# Side-chain substitutions in a minibinder against glycine cleavage system H protein

The target was a rosid H protein, the lipoyl-bearing carrier of the glycine cleavage system. The site comprised several strands and adjoining loops and helices, where hydrophobic and acidic side chains lay close together. All structures and outcomes were computed, and none was measured in the laboratory.

Target sequence: MMWASRAASCLRISVFHRGFSTVLKDLKYADSHEWVKVNGKAATIGITDHAQDHLGDVVYVELPEVGAAVKQGDSFGAVESVKATSDVNSPVSGKVVEVNEKLSNTPALVNSSPYEDGWIIKVEMNDSGELKNLMDSEVYSKFCEEEDSKH

Starting binder, 90 residues: GAIELVVIRIDEDGEVLSRYIMRASEEEARRLRSYDDRLDYIRDRVRERFPDYFEEINERMEEARRRGERKQRWRFYKGGELIIVFFRIR

In silico complex, binder last:
């Protein structure tokens, strides 16, 4: 809705440089570029728009087994692109209750829809207090700006 | 799944040539009860489906066997192609 009306005025003037990414307001973020959407004890996890843009075309997503335990900061899977491989770390601890099976055949959803269709796992959290270790959208936005300006 | 194999072939221009994903059926997984039997099942599928890449893939699989590893992910180049391989067994 509001995004379209604001974007139109910027496109005519500049040699637009890619590198600006979308950061959603209601999520929490890890400094390894995973996002988490919390609903009670349930957490939906994926990688950010910033992460997918830096990876390039995703060709494979390693998914964990449903029922697997994950720990905050530990790798649970990986994203393979033509350009690179990146571990995906869990922003929270708990048990995997769902995996996005669509990514097996359509890994490009991570590129095209990182915050919606490109989610990777859902976790039943065992310690919601861990969320305080994560960044909110404002802090994460500044983190990304600082990271990008150093390169 | 208890037994998974993924082999992705990518050309010099970055285009996916093939994406092969094999997950053994639950019936087949129940018949393959040992680590060695499950790893042999994967090896046989690689030999059948990817004969041109079998030597390279199997070398890494045999390293995994020697170390008792149940999951491996790697990539290599052959003949101008990028080959991405993943396997997992329970």
């Amino acid at each position: 809705m509001m995004w379209a009306s604001r974007a139109a005025s910027c496109l005519r003037i500049s040699v637009f440089h890619r590198g600006f990414s979308t950061v959603l307001k209601d999520l929490k973020y890890a400094d390894s570029h995973e996002w988490v959407k919390v609903n009670g004890k349930a957490a939906t996890i994926g990688i950010t728009d910033h992460a997918q843009d830096h990876l390039g075309d995703v060709v494979y997503v390693e998914l964990p087994e449903v029922g697997a335990a994950v720990k905050q900061g530990d790798s649970f899977g990986a994203v393979e692109s033509v350009k690179a491989t990146s571990d995906v770390n869990s922003p929270v601890s708990g048990k995997v209750v769902e995996v996005n099976e669509k990514l097996s055949n359509t890994p490009a959803l991570v590129n095209s829809s990182p915050y919606e269709d490109g989610w990777i796992i859902k976790v039943e959290m065992n310690d919601s207090g861990e969320l305080k270790n994560l960044m909110d959208s404002e802090v994460y936005s500044k983190f990304c700006e600082e990271e990008d300006s150093k390169h | 799944g208890a037994i998974e194999l993924v082999v992705i072939r990518i050309d010099e221009d970055g285009e996916v040539l093939s994406r092969y994903i094999m997950r053994a059926s639950e019936e087949e997984a129940r018949r393959l009860r040992s680590y060695d039997d499950r790893l042999d099942y994967i090896r046989d599928r690689v030999r059948e489906r990817f004969p041109d890449y079998f030597e390279e893939i199997n070398e890494r699989m045999e390293e995994a066997r020697r170390r008792g590893e149940r999951k491996q992910r790697w990539r290599f180049y052959k003949g101008g192609e990028l080959i991405i391989v993943f396997f997992r067994i329970r």

Each design was compared with the parent sequence, the best found up to that point. Residues belong to the binder unless identified as the target's.

## Arginine 23 to lysine, glutamate 69 to leucine

Arg23, on the second strand, hydrogen-bonded to target Ser104, while loop residue Glu69 had no stable partner. Predicted affinity was essentially unchanged, and the parent sequence stayed. Neither new residue held a contact, suggesting that the hydrogen bond was dispensable.

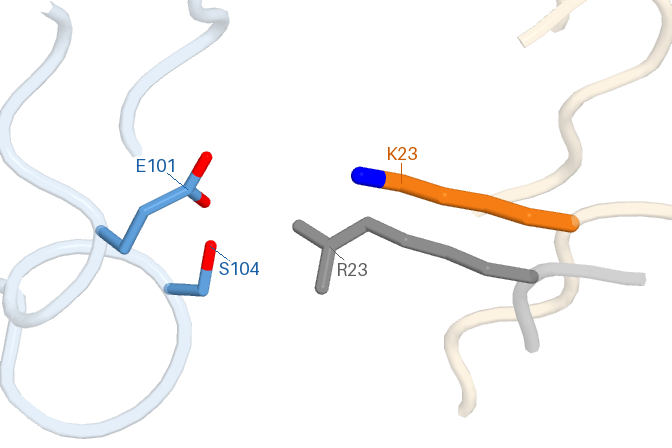
Arginine 23 to lysine near target Glu101 and Ser104, with the old side chain gray, the new one orange and target residues blue. The close-ups each come from a single predicted structure, whose polar contacts are dashed; some don't hold up in repeat predictions, and the text doesn't count them.

## Arginine 23 to lysine, phenylalanine 86 to histidine

The same lysine substitution accompanied replacement of fourth-strand Phe86, which rested against target Tyr60 and Glu62. The modelled interaction became stronger, and both substitutions were kept. His86 still met target Tyr60 and hydrogen-bonded to target Glu80, although Arg73 lost its salt bridge there. Since Lys23 had appeared neutral, the gain probably came from a polar ring suiting both aromatic and acidic neighbours.

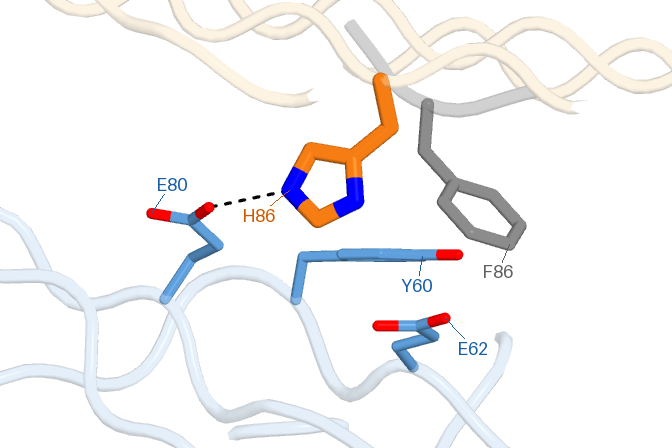
Phenylalanine 86 to histidine beside target Tyr60, Glu62 and Glu80.

## Methionine 22 to phenylalanine, lysine 23 to tyrosine, glycine 79 to aspartate

Second-strand Met22 and Lys23 and loop residue Gly79 made no persistent target contacts. Predicted affinity was lower with their replacements. Only Tyr23 reached the target, grazing its Tyr60, so the contacts did not explain the loss.

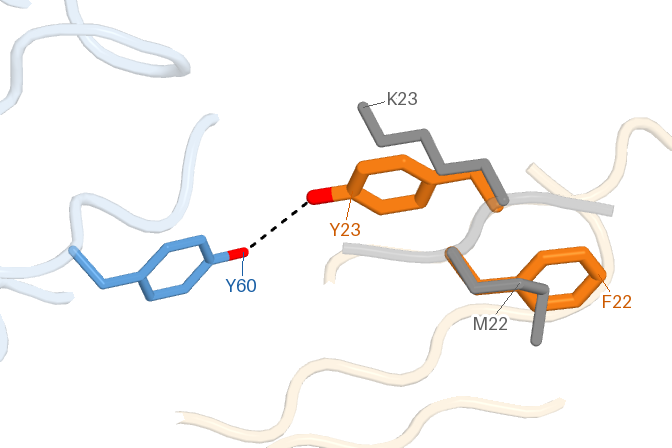
Lysine 23 to tyrosine and methionine 22 to phenylalanine, with target Tyr60.

## Glycine 14 to valine, arginine 73 to tyrosine, isoleucine 84 to arginine

Third-strand Arg73 formed salt bridges with target Glu62 and Asp87, fourth-strand Ile84 lay against target Glu80, and loop residue Gly14 brushed target Val82. By the model, this design was far less likely to bind. It could not be placed reliably, perhaps through lost charge pairing, although no substitution was isolated.

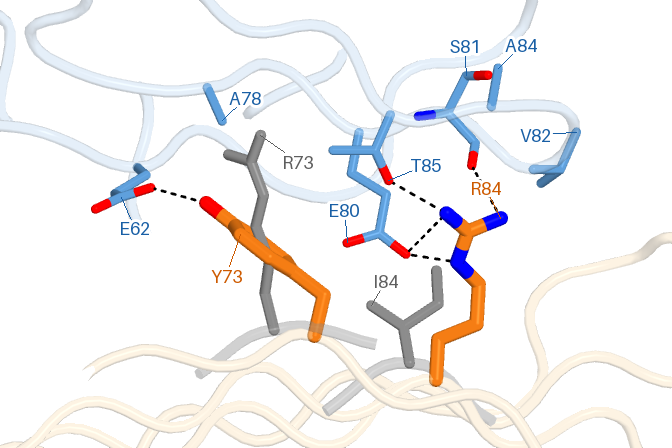
Arginine 73 to tyrosine and isoleucine 84 to arginine near target Glu62, Glu80 and Thr85.

## Valine 6 to alanine, leucine 32 to isoleucine, glycine 68 to arginine

First-strand Val6 touched target Tyr60, whereas loop residues Leu32 and Gly68 lacked steady partners. The substitutions were predicted to improve binding, and all three were carried forward. Ala6 preserved the contact, and Arg88 regained a hydrogen bond to the backbone of target Leu63. A smaller side chain may have eased the fit, but the loop changes could also have contributed.

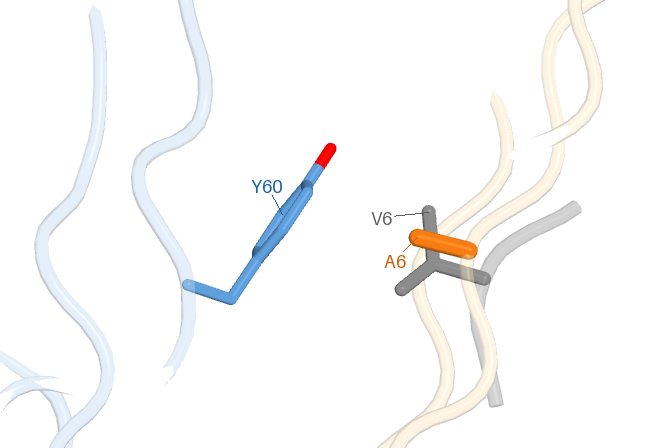
Valine 6 to alanine beside target Tyr60.

## Glycine 1 to serine, arginine 88 to tyrosine

The backbone of terminal Gly1 hydrogen-bonded to target Glu65, while fourth-strand Arg88 engaged target Glu62 and Leu63. Predicted affinity was higher, making this design the parent sequence. Ser1 retained the backbone bond, and Tyr88 both packed against and hydrogen-bonded to target Glu65. His86 added a hydrogen bond to target Glu62, and Glu4 no longer lay near the like charge of target Glu65. Any of these changes could have helped.

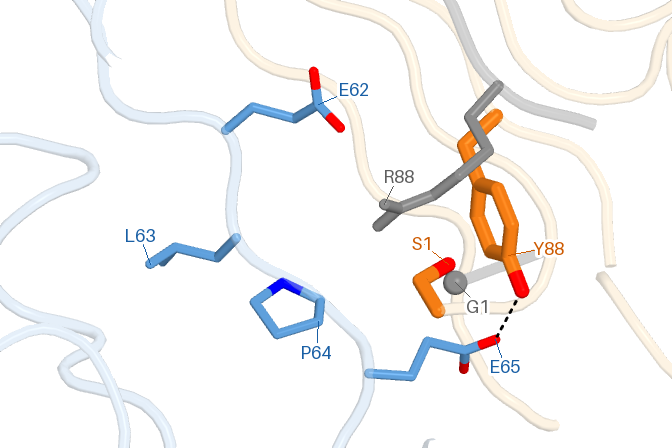
Arginine 88 to tyrosine and glycine 1 to serine, with target Glu62 through Glu65.

## Valine 16 to proline, arginine 73 to serine

Loop residue Val16 contacted target Val59, and Arg73 bridged target Glu62 and Asp87. The modelled interaction became much weaker. Ser73 hydrogen-bonded to target Glu80 and Thr85, while Pro16 scarcely reached target Val59. Neutral hydrogen bonds apparently could not replace the lost salt bridges and hydrophobic packing.

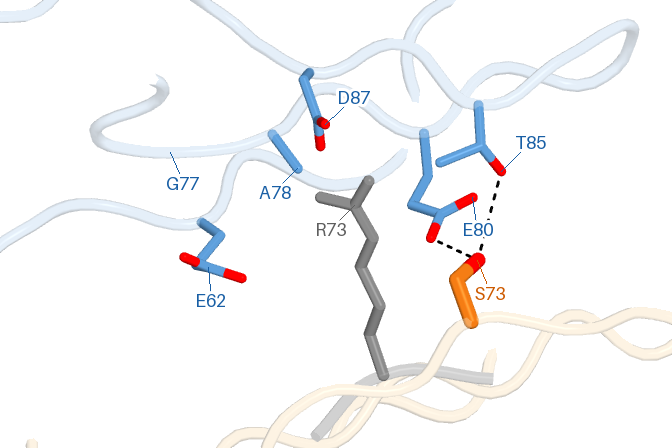
Arginine 73 to serine among target Glu62, Glu80, Thr85 and Asp87.

## Serine 1 to asparagine, arginine 73 to histidine, histidine 86 to valine

Ser1 bonded to target Glu65, Arg73 to target Glu62 and Asp87, and His86 to target Glu62 and Glu80. Predicted affinity fell sharply. Asn1 kept the backbone bond, but His73 offered hydrogen bonds in place of salt bridges, and Val86 offered only packing. The target's acidic cluster was probably less well compensated.

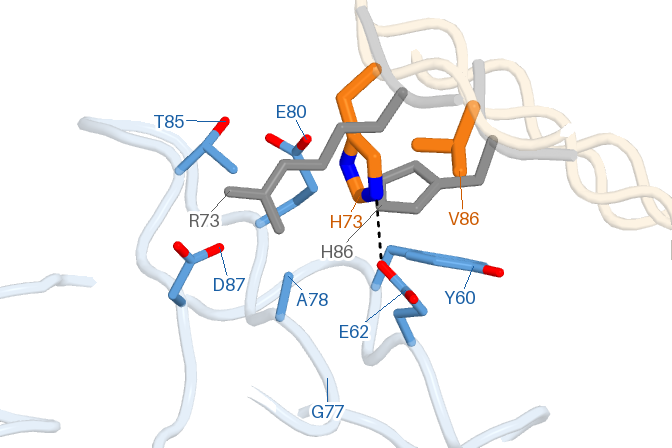
Arginine 73 to histidine and histidine 86 to valine near target Tyr60, Glu62, Glu80 and Asp87.

## Serine 1 to glutamate, histidine 86 to phenylalanine

Ser1 adjoined target Glu65, and His86 hydrogen-bonded to target Glu62 and Glu80. Replacing them was predicted to impair binding severely. Phe86 packed without those bonds, consistent with a preference for histidine. However, Glu1, while keeping its backbone bond, also brought negative charge to an acidic region.

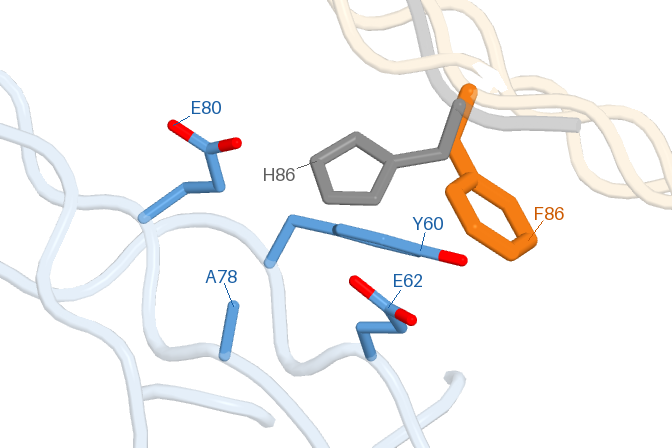
Histidine 86 to phenylalanine beside target Tyr60, Glu62 and Glu80.

## Arginine 75 to tryptophan, leucine 82 to valine, arginine 90 to histidine

Third-strand Arg75 paired with target Glu80 and hydrogen-bonded to target Thr85 and the nearby backbone. Fourth-strand Leu82 grazed target Val82, and terminal Arg90 paired with target Glu65. Binding became far less likely in the model, which found no dependable arrangement. Tryptophan could hardly reproduce arginine's polar network, a plausible cause alongside the charge lost at position 90.

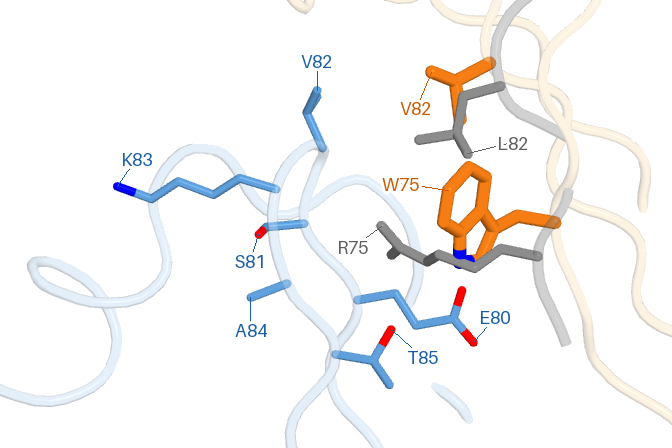
Arginine 75 to tryptophan and leucine 82 to valine, with target Glu80 through Thr85.

## Isoleucine 8 to valine, leucine 82 to isoleucine

First-strand Ile8 sat against target Val59 and Tyr60, while Leu82 lightly touched target Val82. Predicted affinity was much lower. Both replacements preserved these contacts, but Tyr88 lost its hydrogen bond to target Glu65 and Arg73 left target Thr85. A subtle shift in seating was possible, though the local contacts did not explain so large a loss.

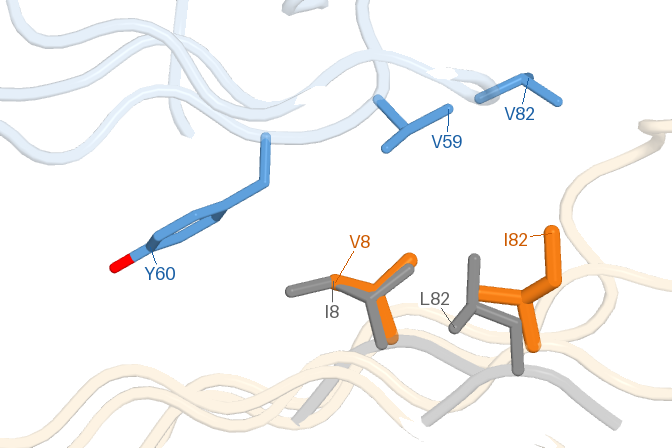
Isoleucine 8 to valine and leucine 82 to isoleucine near target Val59, Tyr60 and Val82.

## Leucine 17 to isoleucine, lysine 23 to tyrosine

On the second strand, Leu17 had no regular partner, while Lys23 now formed a salt bridge with target Glu101. The modelled interaction weakened greatly. Tyr23 merely skimmed target Ser104, and Ser1 and Tyr88 lost their bonds to target Glu65. Tyrosine had also accompanied a loss before that bridge existed, so its bulk may have mattered.

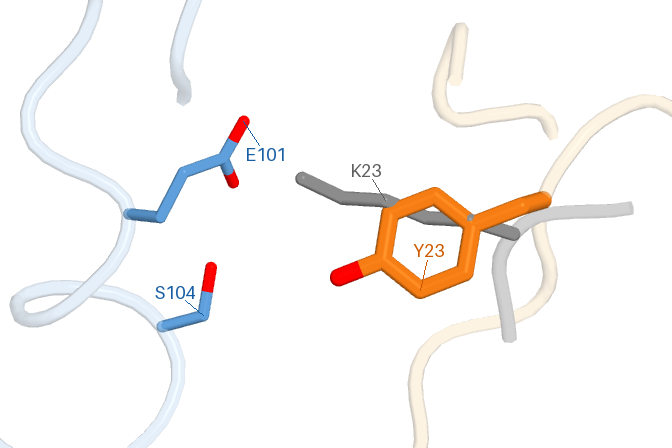
Lysine 23 to tyrosine near target Glu101 and Ser104.

## Serine 1 to asparagine, histidine 86 to tyrosine

Between them, Ser1 and His86 hydrogen-bonded to target Glu65, Glu62 and Glu80. The model predicted greatly impaired binding. Asn1 disengaged, and Tyr86 lay against target Tyr60 and Glu62 without hydrogen bonding. Its hydroxyl was presumably ill placed to stand in for histidine's ring nitrogens.

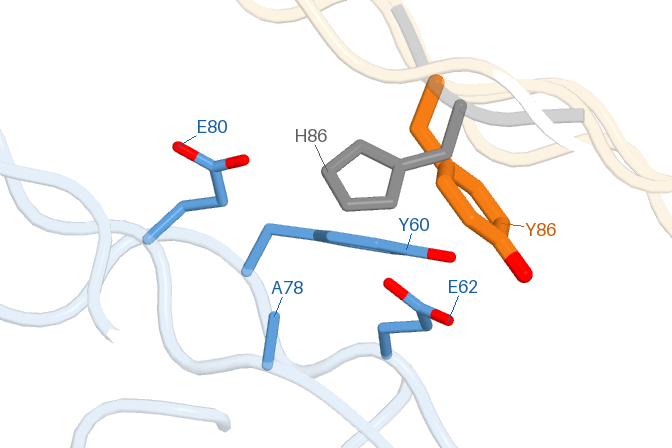
Histidine 86 to tyrosine beside target Tyr60, Glu62 and Glu80.

## Serine 1 to lysine, leucine 82 to glutamine

Ser1 held target Glu65 through its backbone, and Leu82 just reached target Val82. This pair of substitutions gave much lower predicted affinity. Lys1 lost the bond and formed no salt bridge, while Gln82 hydrogen-bonded to the backbone of target Val82. Adding positive charge near an acid seemed insufficient without suitable geometry.

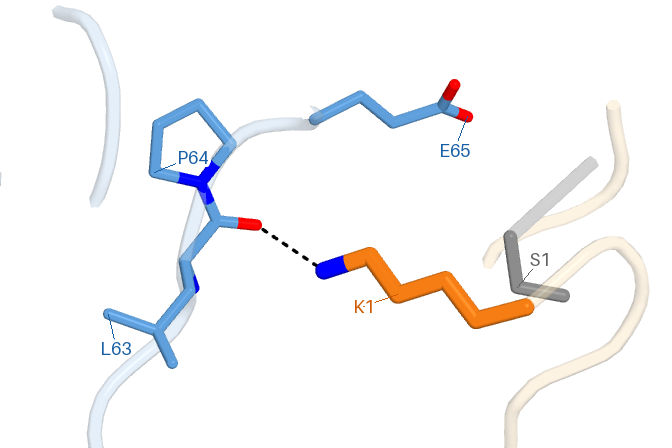
Serine 1 to lysine near target Leu63, Pro64 and Glu65.

## Glutamate 4 to tyrosine, glycine 14 to tryptophan, lysine 23 to threonine

First-strand Glu4 and loop residue Gly14 grazed target Leu63 and Val82, respectively, and Lys23 paired with target Glu101. The design was far less likely to bind, by the model, and its placement was uncertain. Tryptophan may have crowded the site or distorted a glycine-dependent turn, but its effect could not be separated from the others.

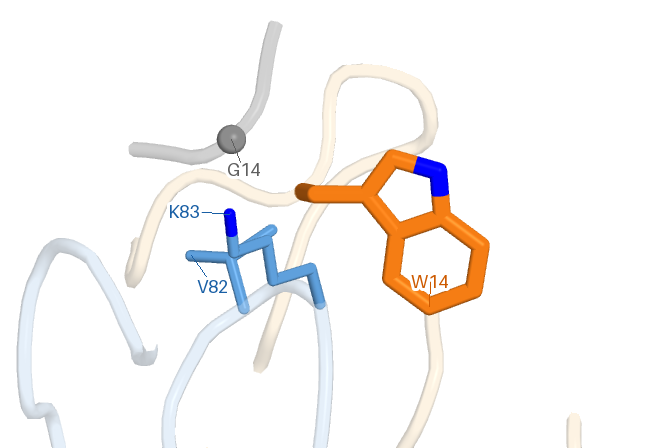
Glycine 14 to tryptophan near target Val82 and Lys83, with the variant overlaid on the parent's pose.

## Arginine 75 to proline, tyrosine 88 to tryptophan

Arg75 engaged the target segment from Glu80 to Thr85, and Tyr88 hydrogen-bonded to target Glu65. A much weaker modelled interaction resulted. Pro75 made no lasting contact, and Trp88 instead leaned on target Glu62. Besides removing polar bonds, proline may have disrupted the third strand.

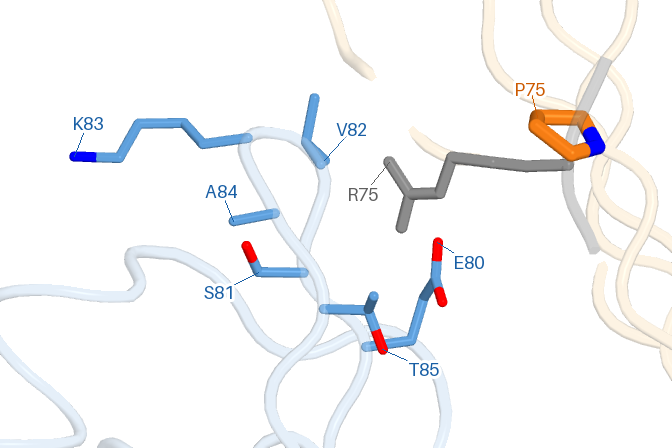
Arginine 75 to proline, with target Glu80 through Thr85.

## Serine 1 to asparagine, alanine 6 to valine, isoleucine 84 to lysine

Ser1, Ala6 and Ile84 contacted target Glu65, Tyr60 and Glu80, respectively. Predicted affinity dropped steeply, and no credible complex emerged. Both designs with a basic residue at position 84 ended this way, hinting at a need for nonpolar packing, although each carried other substitutions.

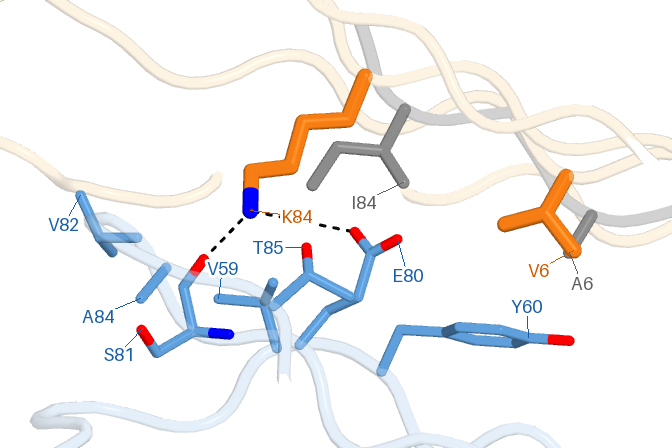
Isoleucine 84 to lysine and alanine 6 to valine near target Val59, Tyr60 and Glu80.

## The resulting binder and the target's preferences

The best design combined Ser1, Ala6, Lys23, Ile32, Arg68, His86 and Tyr88. Its interface was confidently modelled, and its predicted affinity was far higher than that of the starting binder.

Final sequence: SAIELAVIRIDEDGEVLSRYIMKASEEEARRIRSYDDRLDYIRDRVRERFPDYFEEINERMEEARRRRERKQRWRFYKGGELIIVHFYIR

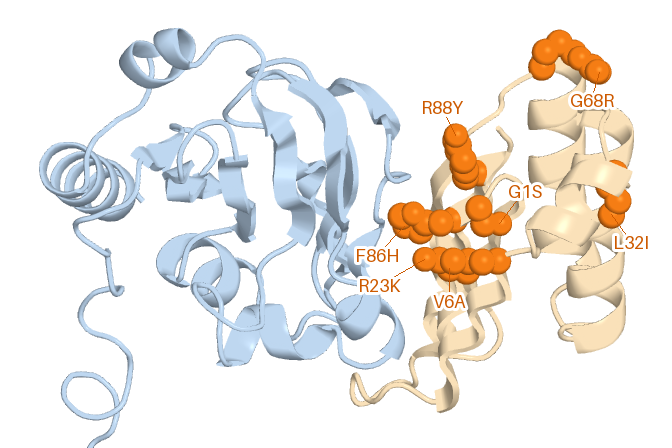
The final complex, with the target pale blue, the binder pale orange and side chains differing from the start as orange spheres.

The predictions favored a sheet that covered the target's Val59, Tyr60 and Val82 with aliphatic side chains (Ala6, Ile8, Ile10, Val16 and Ile21) and met its acids with well-placed partners. Lys71 and Arg73 paired with target Glu62, Arg73 also reached target Asp87, and Arg75 held target Glu80 and the adjacent backbone. Position 86 was best served by histidine, which combined packing with hydrogen bonding, and position 84 by nonpolar isoleucine. At the edges, Ser1, Tyr88 and Arg90 surrounded target Glu65, and Lys23 reached target Glu101.

The predictions disfavored designs that replaced Arg73, Arg75 or His86, shortened Ile8, enlarged Gly14, or placed tyrosine at position 23 or positive charge at position 84. Because the substitutions came in groups, these individual preferences remained inferences.